# Reading the interface between a minibinder and TsaB

The binder covered a largely helical face of TsaB, where exposed hydrophobic side chains lie among charged and polar ones. This target, from Candidatus Saccharibacteria, is the type 1 dimerization subunit of the tRNA (adenosine(37)-N6)-threonylcarbamoyltransferase complex. Every structure and binding outcome here was computed, and none was measured in an assay.

Target sequence: MKLYLDTSTPQTILRLDETEYRIDLGNQLAEKLLQVLHQKLQENHADWTDISEITFMAGPGSFTGLRIGAAIVNTLADQLDIPLFKSTGEQVPVILPDYGRPANITPPKK

Starting minibinder, 92 residues: DKEFLLEFEFEGETFQVYLVLEDEDENLVQEFTVKKVSSDDSSENVSTFAALKSDDDDDYYYKTNFFFDRKAYYLKLRSDEDGFEVVDVSEI

Predicted complex (target, then binder):
């Protein structure tokens, strides 16, 4: 089963093979995304181990949304030992989000 | 930045939690890493990122998700003046 995830806006787009879900998770993304993903897998008579690949929309978009989504898909891909792709089709070992500019005004190094 | 390291036991395994908070806003999590520590001293990152304040104004909770043995779990930490403690681990 192919997983596509886009967390770049307050509306999360989740696709399992050809079935797309649009979910308004907003500020509850970090708390609820993995639960919602598991629920959708179960609705399709599947579990975590049935995921064969992950595609993630790595940006541009919301800093917080991309950070949370990237962390989840990086963890899933590593733990399930499956290939990970950017939405461009490029296979990567890890998603590094493209925020469109430096993450929020925090100084990078001191 | 404020850095914290704690351990907890779950299902006979040892896990380490590394948490980094903003100095100016302790509700803003910069890093929240859970690692499973193996008997050979190797470790494996098993976490996703999450940071949530509790619904109660007097309590601060931080939540993340982690994977173990092909299952997903919530990890909940409580913060007080003495530091952090694990208060819940539950399967998603």
């Amino acid at each position: 089963m192919k997983l596509y995830l886009d967390t770049s806006t307050p509306q999360t787009i989740l696709r399992l093979d050809e079935t797309e879900y649009r979910i308004d998770l907003g500020n509850q993304l970090a708390e609820k995304l993995l639960q919602v993903l598991h629920q959708k897998l179960q609705e399709n008579h599947a579990d975590w181990t049935d995921i064969s690949e992950i595609t993630f929309m790595a940006g541009p978009g919301s800093f917080t949304g991309l950070r949370i989504g990237a962390a989840i898909v990086n963890t899933l891909a590593d733990q399930l030992d499956i290939p990970l792709f950017k939405s461009t089709g490029e296979q990567v070992p890890v998603i590094l989000p493209d925020y469109g500019r430096p993450a929020n005004i925090t100084p990078p190094k001191k | 930045d404020k850095e914290f390291l704690l351990e907890f036991e779950f299902e006979g395994e040892t896990f380490q939690v590394y948490l980094v908070l903003e100095d100016e806003d302790e509700n803003l999590v910069q890093e929240f890493t859970v690692k499973k520590v193996s008997s050979d001293d190797s470790s494996e990152n098993v976490s996703t990122f999450a940071a949530l304040k509790s619904d109660d104004d007097d309590d601060y909770y931080y939540k993340t998700n982690f994977f173990f043995d092909r299952k997903a779990y919530y990890l909940k930490l409580r913060s007080d003046e003495d530091g952090f403690e694990v208060v819940d681990v539950s399967e998603i």

In the starting model, binder strand 4 ran along target Ala71, Ile72, Thr75 and Gln79, while strands 6 and 7 covered target Glu31, Leu34 and Trp48. I compared each candidate with the reference, meaning the best design up to that point, initially the starting sequence.

## 1. Glu44→Tyr, Phe67→Val, Ile92→Tyr

Scoring Glu44→Tyr, Phe67→Val and Ile92→Tyr suggested much poorer binding. Binder Phe67 had rested against target Leu34, Trp48, Thr75, Leu76 and Gln79. Binder Glu44 had hydrogen-bonded to target Gln79, and the terminal Ile92 had met target Leu34 and Gln35. No reliable pose emerged. Valine may have been too small to replace the ring, but the substitutions could not be separated.

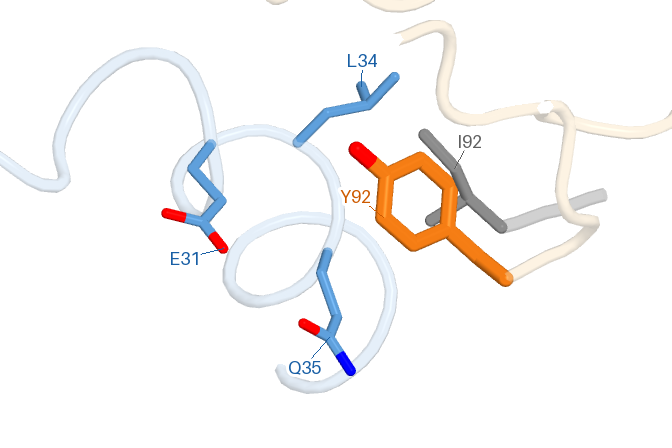
Ile92→Tyr, with the old side chain gray, the new one orange, and target Glu31, Leu34 and Gln35 blue. Dashes in these pictures mark polar contacts in a single prediction; the text counts only contacts that most of the models share.

## 2. Thr48→Lys, Leu52→Ser, Phe67→Leu

My read on Thr48→Lys, Leu52→Ser and Phe67→Leu was a large loss in predicted affinity. Binder Thr48 had sat against target Ile72 and Thr75, while Leu52, further along strand 4, had no steady partner. The candidate could not be placed with confidence. A charge near target Ile72 and the missing aromatic ring were both plausible costs.

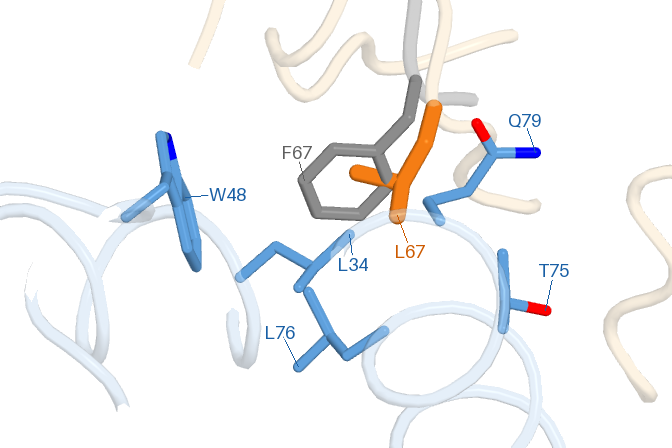
Phe67→Leu beside target Leu34, Trp48, Thr75, Leu76 and Gln79.

## 3. Tyr74→Phe

Tyr74→Phe left the binder about as potent as the reference in the prediction. On strand 7, the tyrosine had hydrogen-bonded to target Gln35 and the backbone of target Glu31. Phenylalanine, lacking the hydroxyl, only grazed that glutamate. Elsewhere, binder Leu52 reached target Ala30, and backbone bonds to target Arg67 and Gln79 disappeared. The hydroxyl seemed dispensable, but the substitution was not kept.

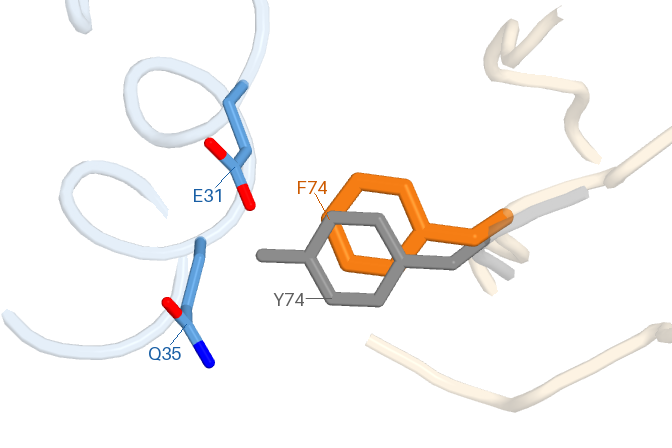
Tyr74→Phe beside target Glu31 and Gln35.

## 4. Val46→Asn, Phe67→Ser, Ala72→Trp

Modelled binding after Val46→Asn, Phe67→Ser and Ala72→Trp was much weaker. Binder Val46 had only brushed the target, but binder Phe67 and Ala72 had both covered target Leu34 and Trp48. Serine may have left that greasy patch exposed while tryptophan crowded it, though there was no dependable pose to check.

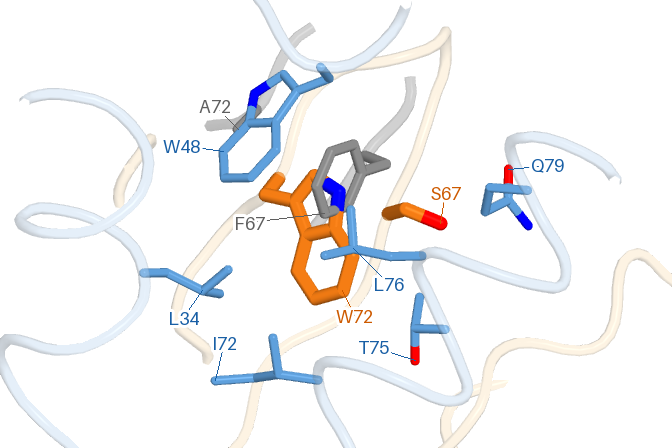
Phe67→Ser and Ala72→Trp with target Leu34, Trp48, Leu76 and nearby residues.

## 5. Leu52→Ser

Leu52→Ser gave a worse predicted binder. The leucine had lacked a consistent contact, and serine gained a hydrogen bond to the backbone of target Asn27. Binder Phe49 also reached target Ile72. However, binder Glu44, Asn45 and Ser47 lost their hydrogen bonds to target Gln79 or Thr75. I inferred that the new bond did not repay poorer seating of strand 4.

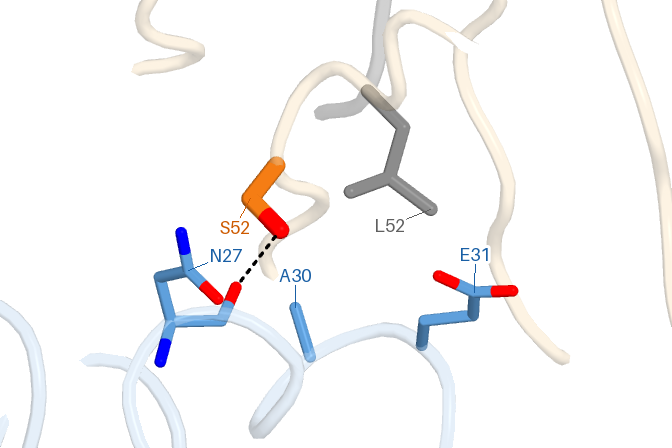
Leu52→Ser beside target Asn27, Ala30 and Glu31.

## 6. Asn45→Tyr

The model output for Asn45→Tyr was essentially unaltered binding. This strand 4 position exchanged a backbone hydrogen bond to target Gln79 for packing against the same residue. Binder Lys63 gained packing with target Glu31, while binder Glu44 lost its bond to target Gln79 and binder Thr48 left target Thr75. The trades apparently cancelled, and the reference stayed.

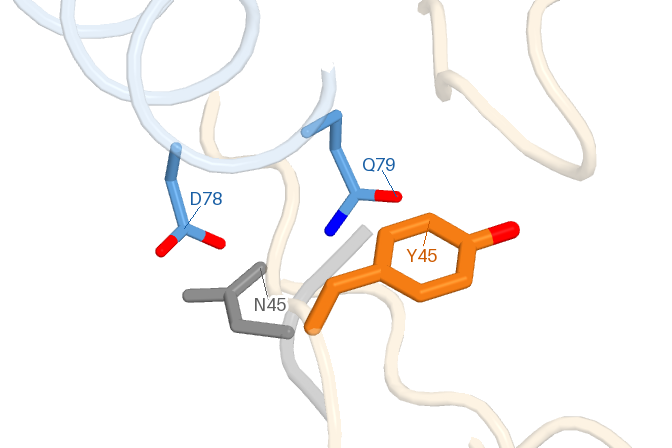
Asn45→Tyr beside target Asp78 and Gln79.

## 7. Glu44→Lys, Leu52→Ala, Phe67→Asp

The calculation for Glu44→Lys, Leu52→Ala and Phe67→Asp suggested far poorer binding. Binder Glu44 had been near the like-charged target Asp78, so lysine could in principle have relieved repulsion. Aspartate at binder position 67, however, put a charge where a ring had met leucines and tryptophan. That mismatch was my main suspect, although no convincing complex formed.

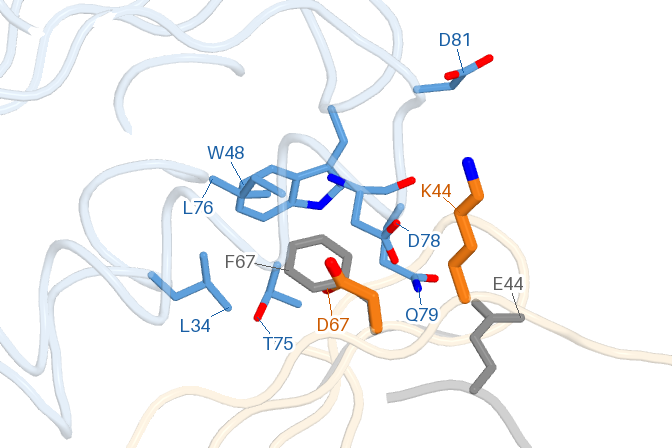
Phe67→Asp and Glu44→Lys laid onto the reference pose, with target residues including Trp48, Leu76 and Asp78.

## 8. Val29→Leu, Phe49→Leu, Phe67→Leu

I read Val29→Leu, Phe49→Leu and Phe67→Leu as a large drop in computed affinity. The backbone of binder Val29 had bonded to target Arg67, and binder Phe49 had touched target Ala71. The new pose was uncertain. All the replacements were hydrophobic, which suggested that shape mattered as well as greasiness somewhere among these positions.

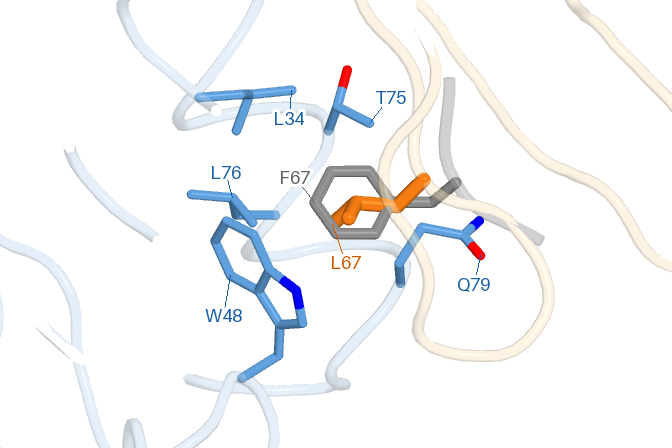
Phe67→Leu with target Leu34, Trp48, Thr75, Leu76 and Gln79.

## 9. Glu22→Leu, Arg70→Leu, Tyr74→Gln

Glu22→Leu, Arg70→Leu and Tyr74→Gln left predicted potency about level with the reference. The pose shifted. In the binder's loops, Leu22 found target Phe63 and Arg67, and Leu70 kept the contact with target Thr49. Binder Glu24 also met target Phe63, and binder Glu31 formed a salt bridge with target Arg67. The tyrosine's hydrogen bonds vanished, as did backbone bonds from binder Val29 and Asn45, perhaps offsetting the gains. Nothing was carried forward.

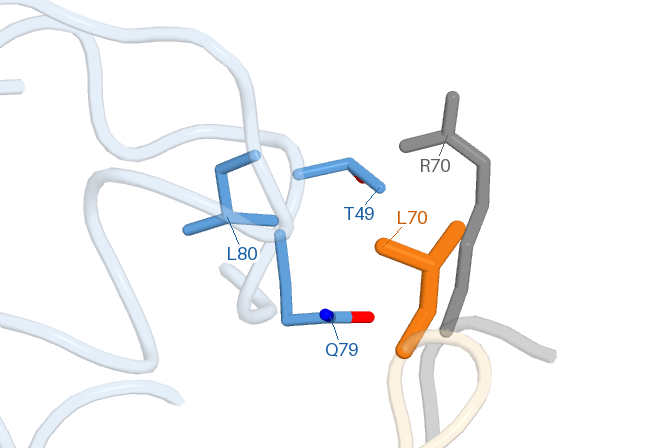
Arg70→Leu beside target Thr49, Gln79 and Leu80.

## 10. Ala51→Met, Lys63→Tyr, Asn65→Ser

Binding after Ala51→Met, Lys63→Tyr and Asn65→Ser was predicted to be weaker. On binder strand 6, Lys63 had formed a salt bridge with target Glu31, and Asn65 had leaned on target Leu34. Binder Ala51 had skimmed target Ala30. Methionine and tyrosine may have been too bulky there, but without a trustworthy pose the cause stayed open.

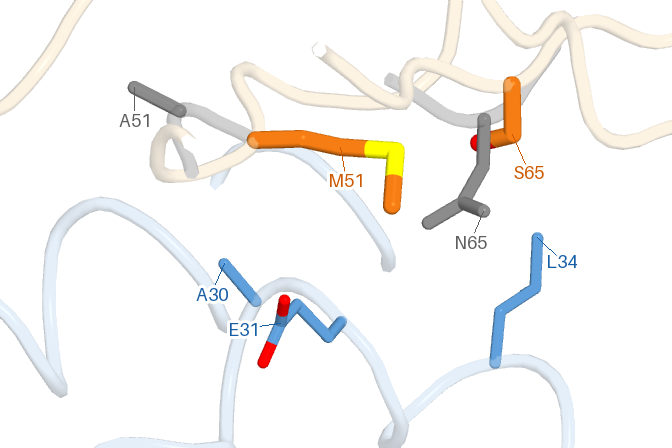
Asn65→Ser and Ala51→Met beside target Ala30, Glu31 and Leu34.

## 11. Ala50→Val, Lys63→Ser, Phe68→Ile

Ala50→Val, Lys63→Ser and Phe68→Ile gave a far better predicted binder, which became the reference. On binder strand 4, Ala50 had hardly reached target Ala30, whereas Val50, in a shifted pose, nestled against target Ile68 and Ala71. Binder Ser63 touched target Glu31 without the old salt bridge. Binder position 68 went from no steady contact to a glancing one with target Gln79.

Binder Glu22 gained a salt bridge to target Arg67, and binder Val29 traded its backbone bond for packing against target Arg67 and Ile68. Bonds from binder Glu44 and Asn45 to target Gln79 were lost. Valine suits both a strand and a nonpolar partner, and the short serine may have allowed the binder to resettle, but the credit belonged to the whole set.

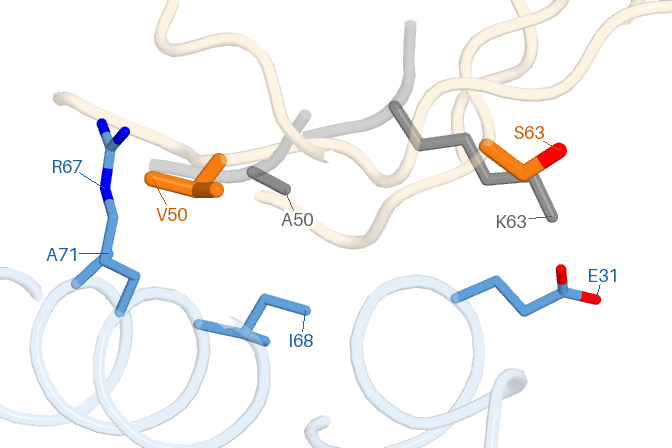
Ala50→Val and Lys63→Ser, with the old binder laid onto the new pose, beside target Glu31, Arg67, Ile68 and Ala71.

## 12. Leu52→Ala, Phe67→Asp, Ile68→Thr

For Leu52→Ala, Phe67→Asp and Ile68→Thr, the model returned severely impaired binding. In the new reference, binder Leu52 had touched target Asn27, and binder Phe67 had lain among target Trp48, Thr75, Leu76, Gln79 and Leu80. No credible pose remained. Each substitution removed hydrophobic surface, and burying aspartate was probably especially costly.

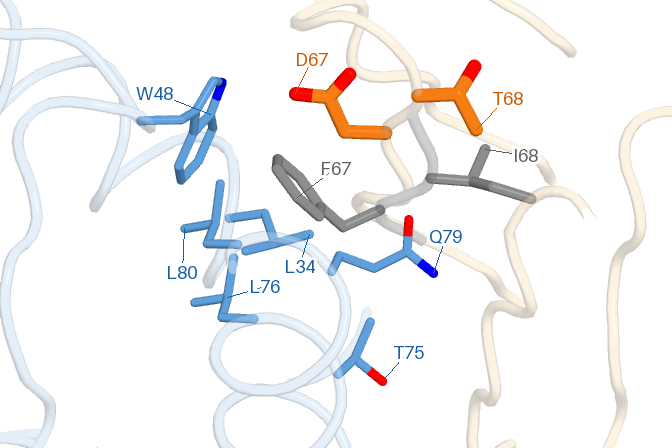
Phe67→Asp and Ile68→Thr laid onto the reference pose, with target residues including Trp48, Leu76 and Leu80.

## 13. Leu28→Pro

Scoring Leu28→Pro suggested better binding, and this candidate became the reference. The loop leucine had only grazed target Thr64, and proline lay just as lightly against target Phe63 and Thr64. Meanwhile, binder Asn27 gained packing with target Phe63 and binder Leu52 with target Ile68, though binder Asn65 lost a bond to the backbone of target Leu33. Proline restricts the backbone, so it may have helped by shaping the loop.

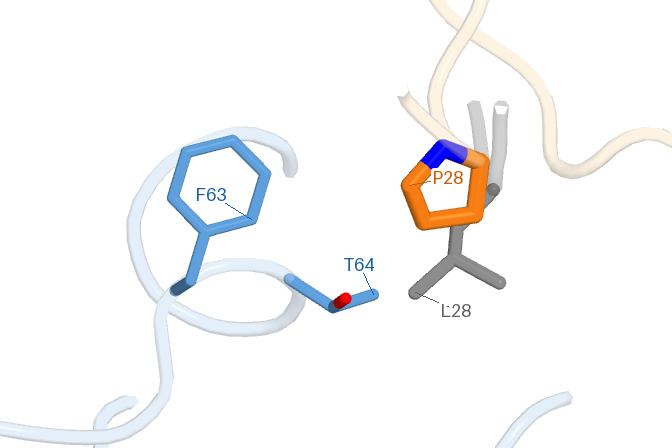
Leu28→Pro beside target Phe63 and Thr64.

## 14. Glu24→Asp

My read on Glu24→Asp was a loss in predicted affinity. Neither residue at this binder loop position held a steady target contact. Even so, binder Glu22 lost its salt bridge to target Arg67, and binder Leu52 left target Ile68. The shorter side chain may have changed the loop's preferred shape, but no direct contact explained the result.

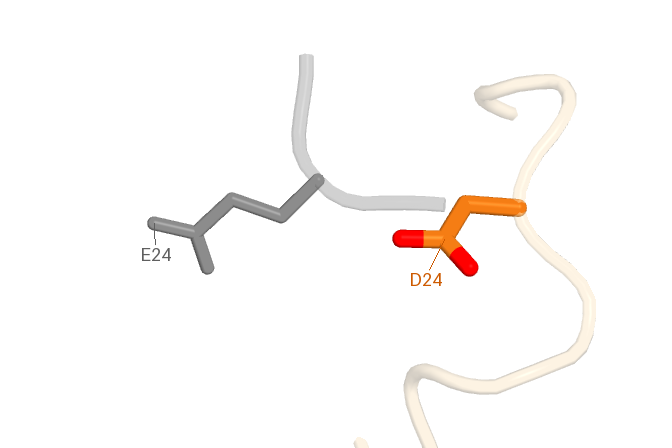
Glu24→Asp, with the old binder laid onto the new pose and no target residue near enough to draw.

## 15. Glu24→Asp, Glu31→Asp, Leu52→Lys

Glu24→Asp, Glu31→Asp and Leu52→Lys were predicted to make the binder much less potent than the reference. Binder Asp31 kept the salt bridge to target Arg67. Binder Lys52 paired with target Glu31 but gave up leucine's packing against target Asn27, Thr64 and Ile68. Binder Glu22, Asn27 and Val29 also lost contacts, while Asn65 gained some. The new charge pair seemed poor compensation, although Glu24→Asp had already been unfavorable alone.

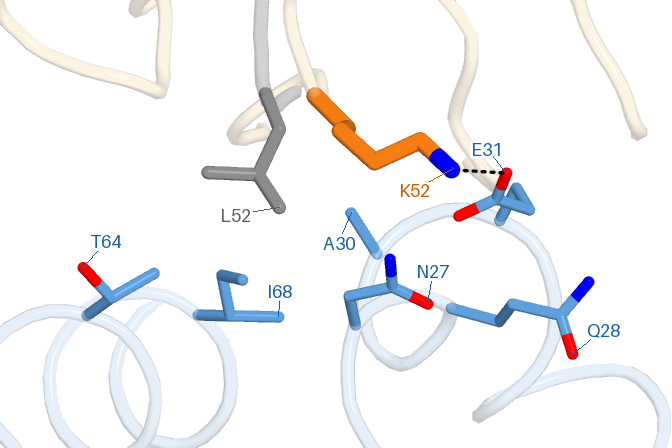
Leu52→Lys with target residues including Asn27, Glu31, Thr64 and Ile68.

## 16. Glu24→Asp, Thr48→Phe, Asp88→Glu

Computed binding after Glu24→Asp, Thr48→Phe and Asp88→Glu was far weaker. Binder positions 24 and 88 had no stable target partner before or after, and position 48 kept its backbone bond to target Thr75. The losses lay elsewhere: binder Glu22, Asn27 and Val29 let go of target Arg67, Phe63 and Ile68, respectively, suggesting an indirect effect.

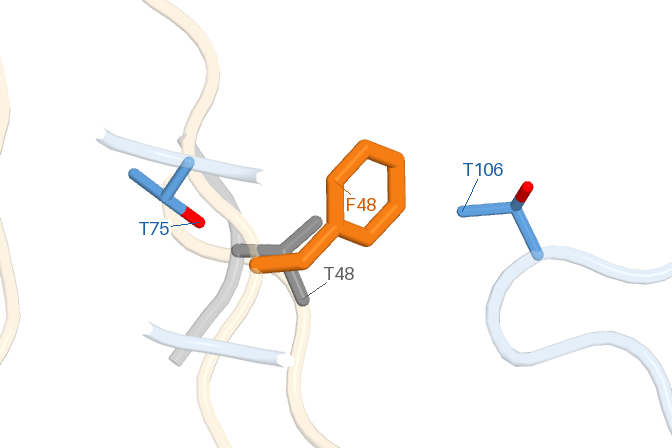
Thr48→Phe beside target Thr75 and Thr106.

## 17. Asn27→Asp

Asn27→Asp made a far worse binder in the prediction. The loop asparagine had rested on target Phe63 and hydrogen-bonded to target Arg67. Aspartate formed a salt bridge with that arginine but lost the ring contact. Binder Val29, Asn45 and Ile92 also lost contacts, despite gains at Glu44 and Asn65. With binder Glu22 and Glu31 already pairing with the arginine, another acid perhaps added little, and a neutral amide is easier to hold against an aromatic ring.

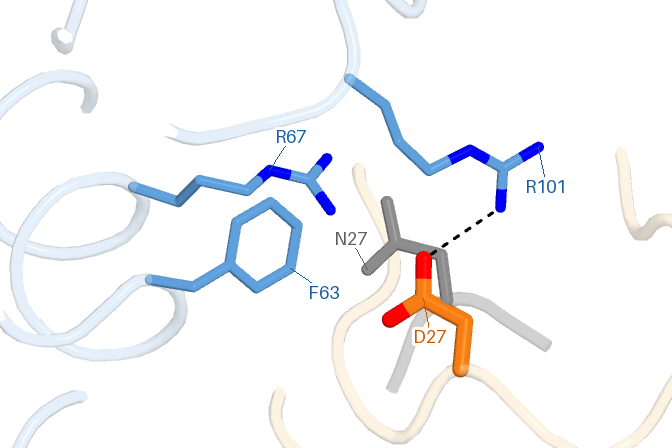
Asn27→Asp beside target Phe63, Arg67 and Arg101.

## 18. Thr48→Phe

The model output for Thr48→Phe alone was strongly impaired binding. Phenylalanine kept the backbone bond to target Thr75 and added packing against target Ala71. Yet binder Glu22, Asn27 and Val29 lost the same contacts as in candidate 16, so this substitution sufficed to produce that pattern. I inferred that bulk on strand 4 tipped the loop region away from the target.

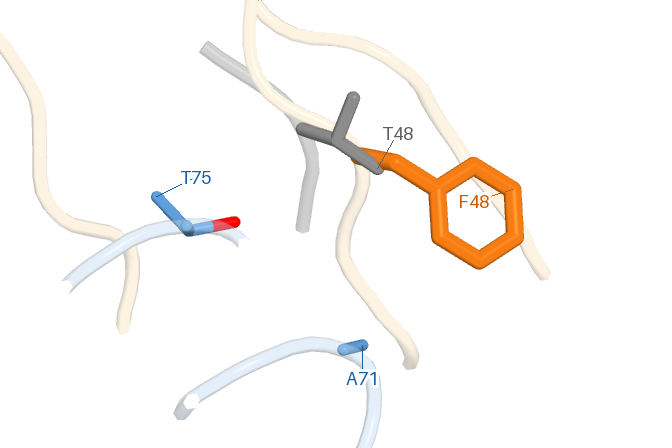
Thr48→Phe beside target Ala71 and Thr75.

## The resulting design and what TsaB wants

The best design was candidate 13, carrying Leu28→Pro, Ala50→Val, Lys63→Ser and Phe68→Ile. It was predicted to bind far better than the start, with a confidently modelled interface.

Final sequence: DKEFLLEFEFEGETFQVYLVLEDEDENPVQEFTVKKVSSDDSSENVSTFVALKSDDDDDYYYSTNFFIDRKAYYLKLRSDEDGFEVVDVSEI

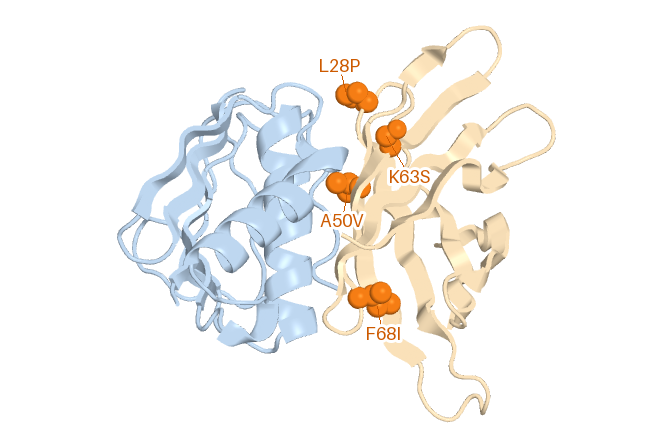
The whole final complex, with the target pale blue, the binder pale orange and side chains that differ from the start as orange spheres.

The predictions favored hydrophobic cover in two areas. Binder Phe67, Ala72 and Ile92 covered the surface around target Leu34, Trp48, Leu76 and Leu80. Every candidate that replaced Phe67 fared far worse, which argued for keeping the ring, though it was never changed alone. Binder Val29, Val50 and Leu52 supplied aliphatic side chains around target Ile68.

Near target Phe63 and Arg67, the favored binder had a neutral Asn27, a proline at 28, and glutamates at 22, 24 and 31. Its Thr48 backbone bonded to target Thr75, and its small polar Ser63 and Asn65 lay against target Glu31.

The predictions argued against a bulky ring at binder position 48, aspartate at 24 or 27, and polar replacements for Leu52. A new hydrogen bond or salt bridge was no guarantee of better predicted binding when contacts elsewhere on the interface were lost.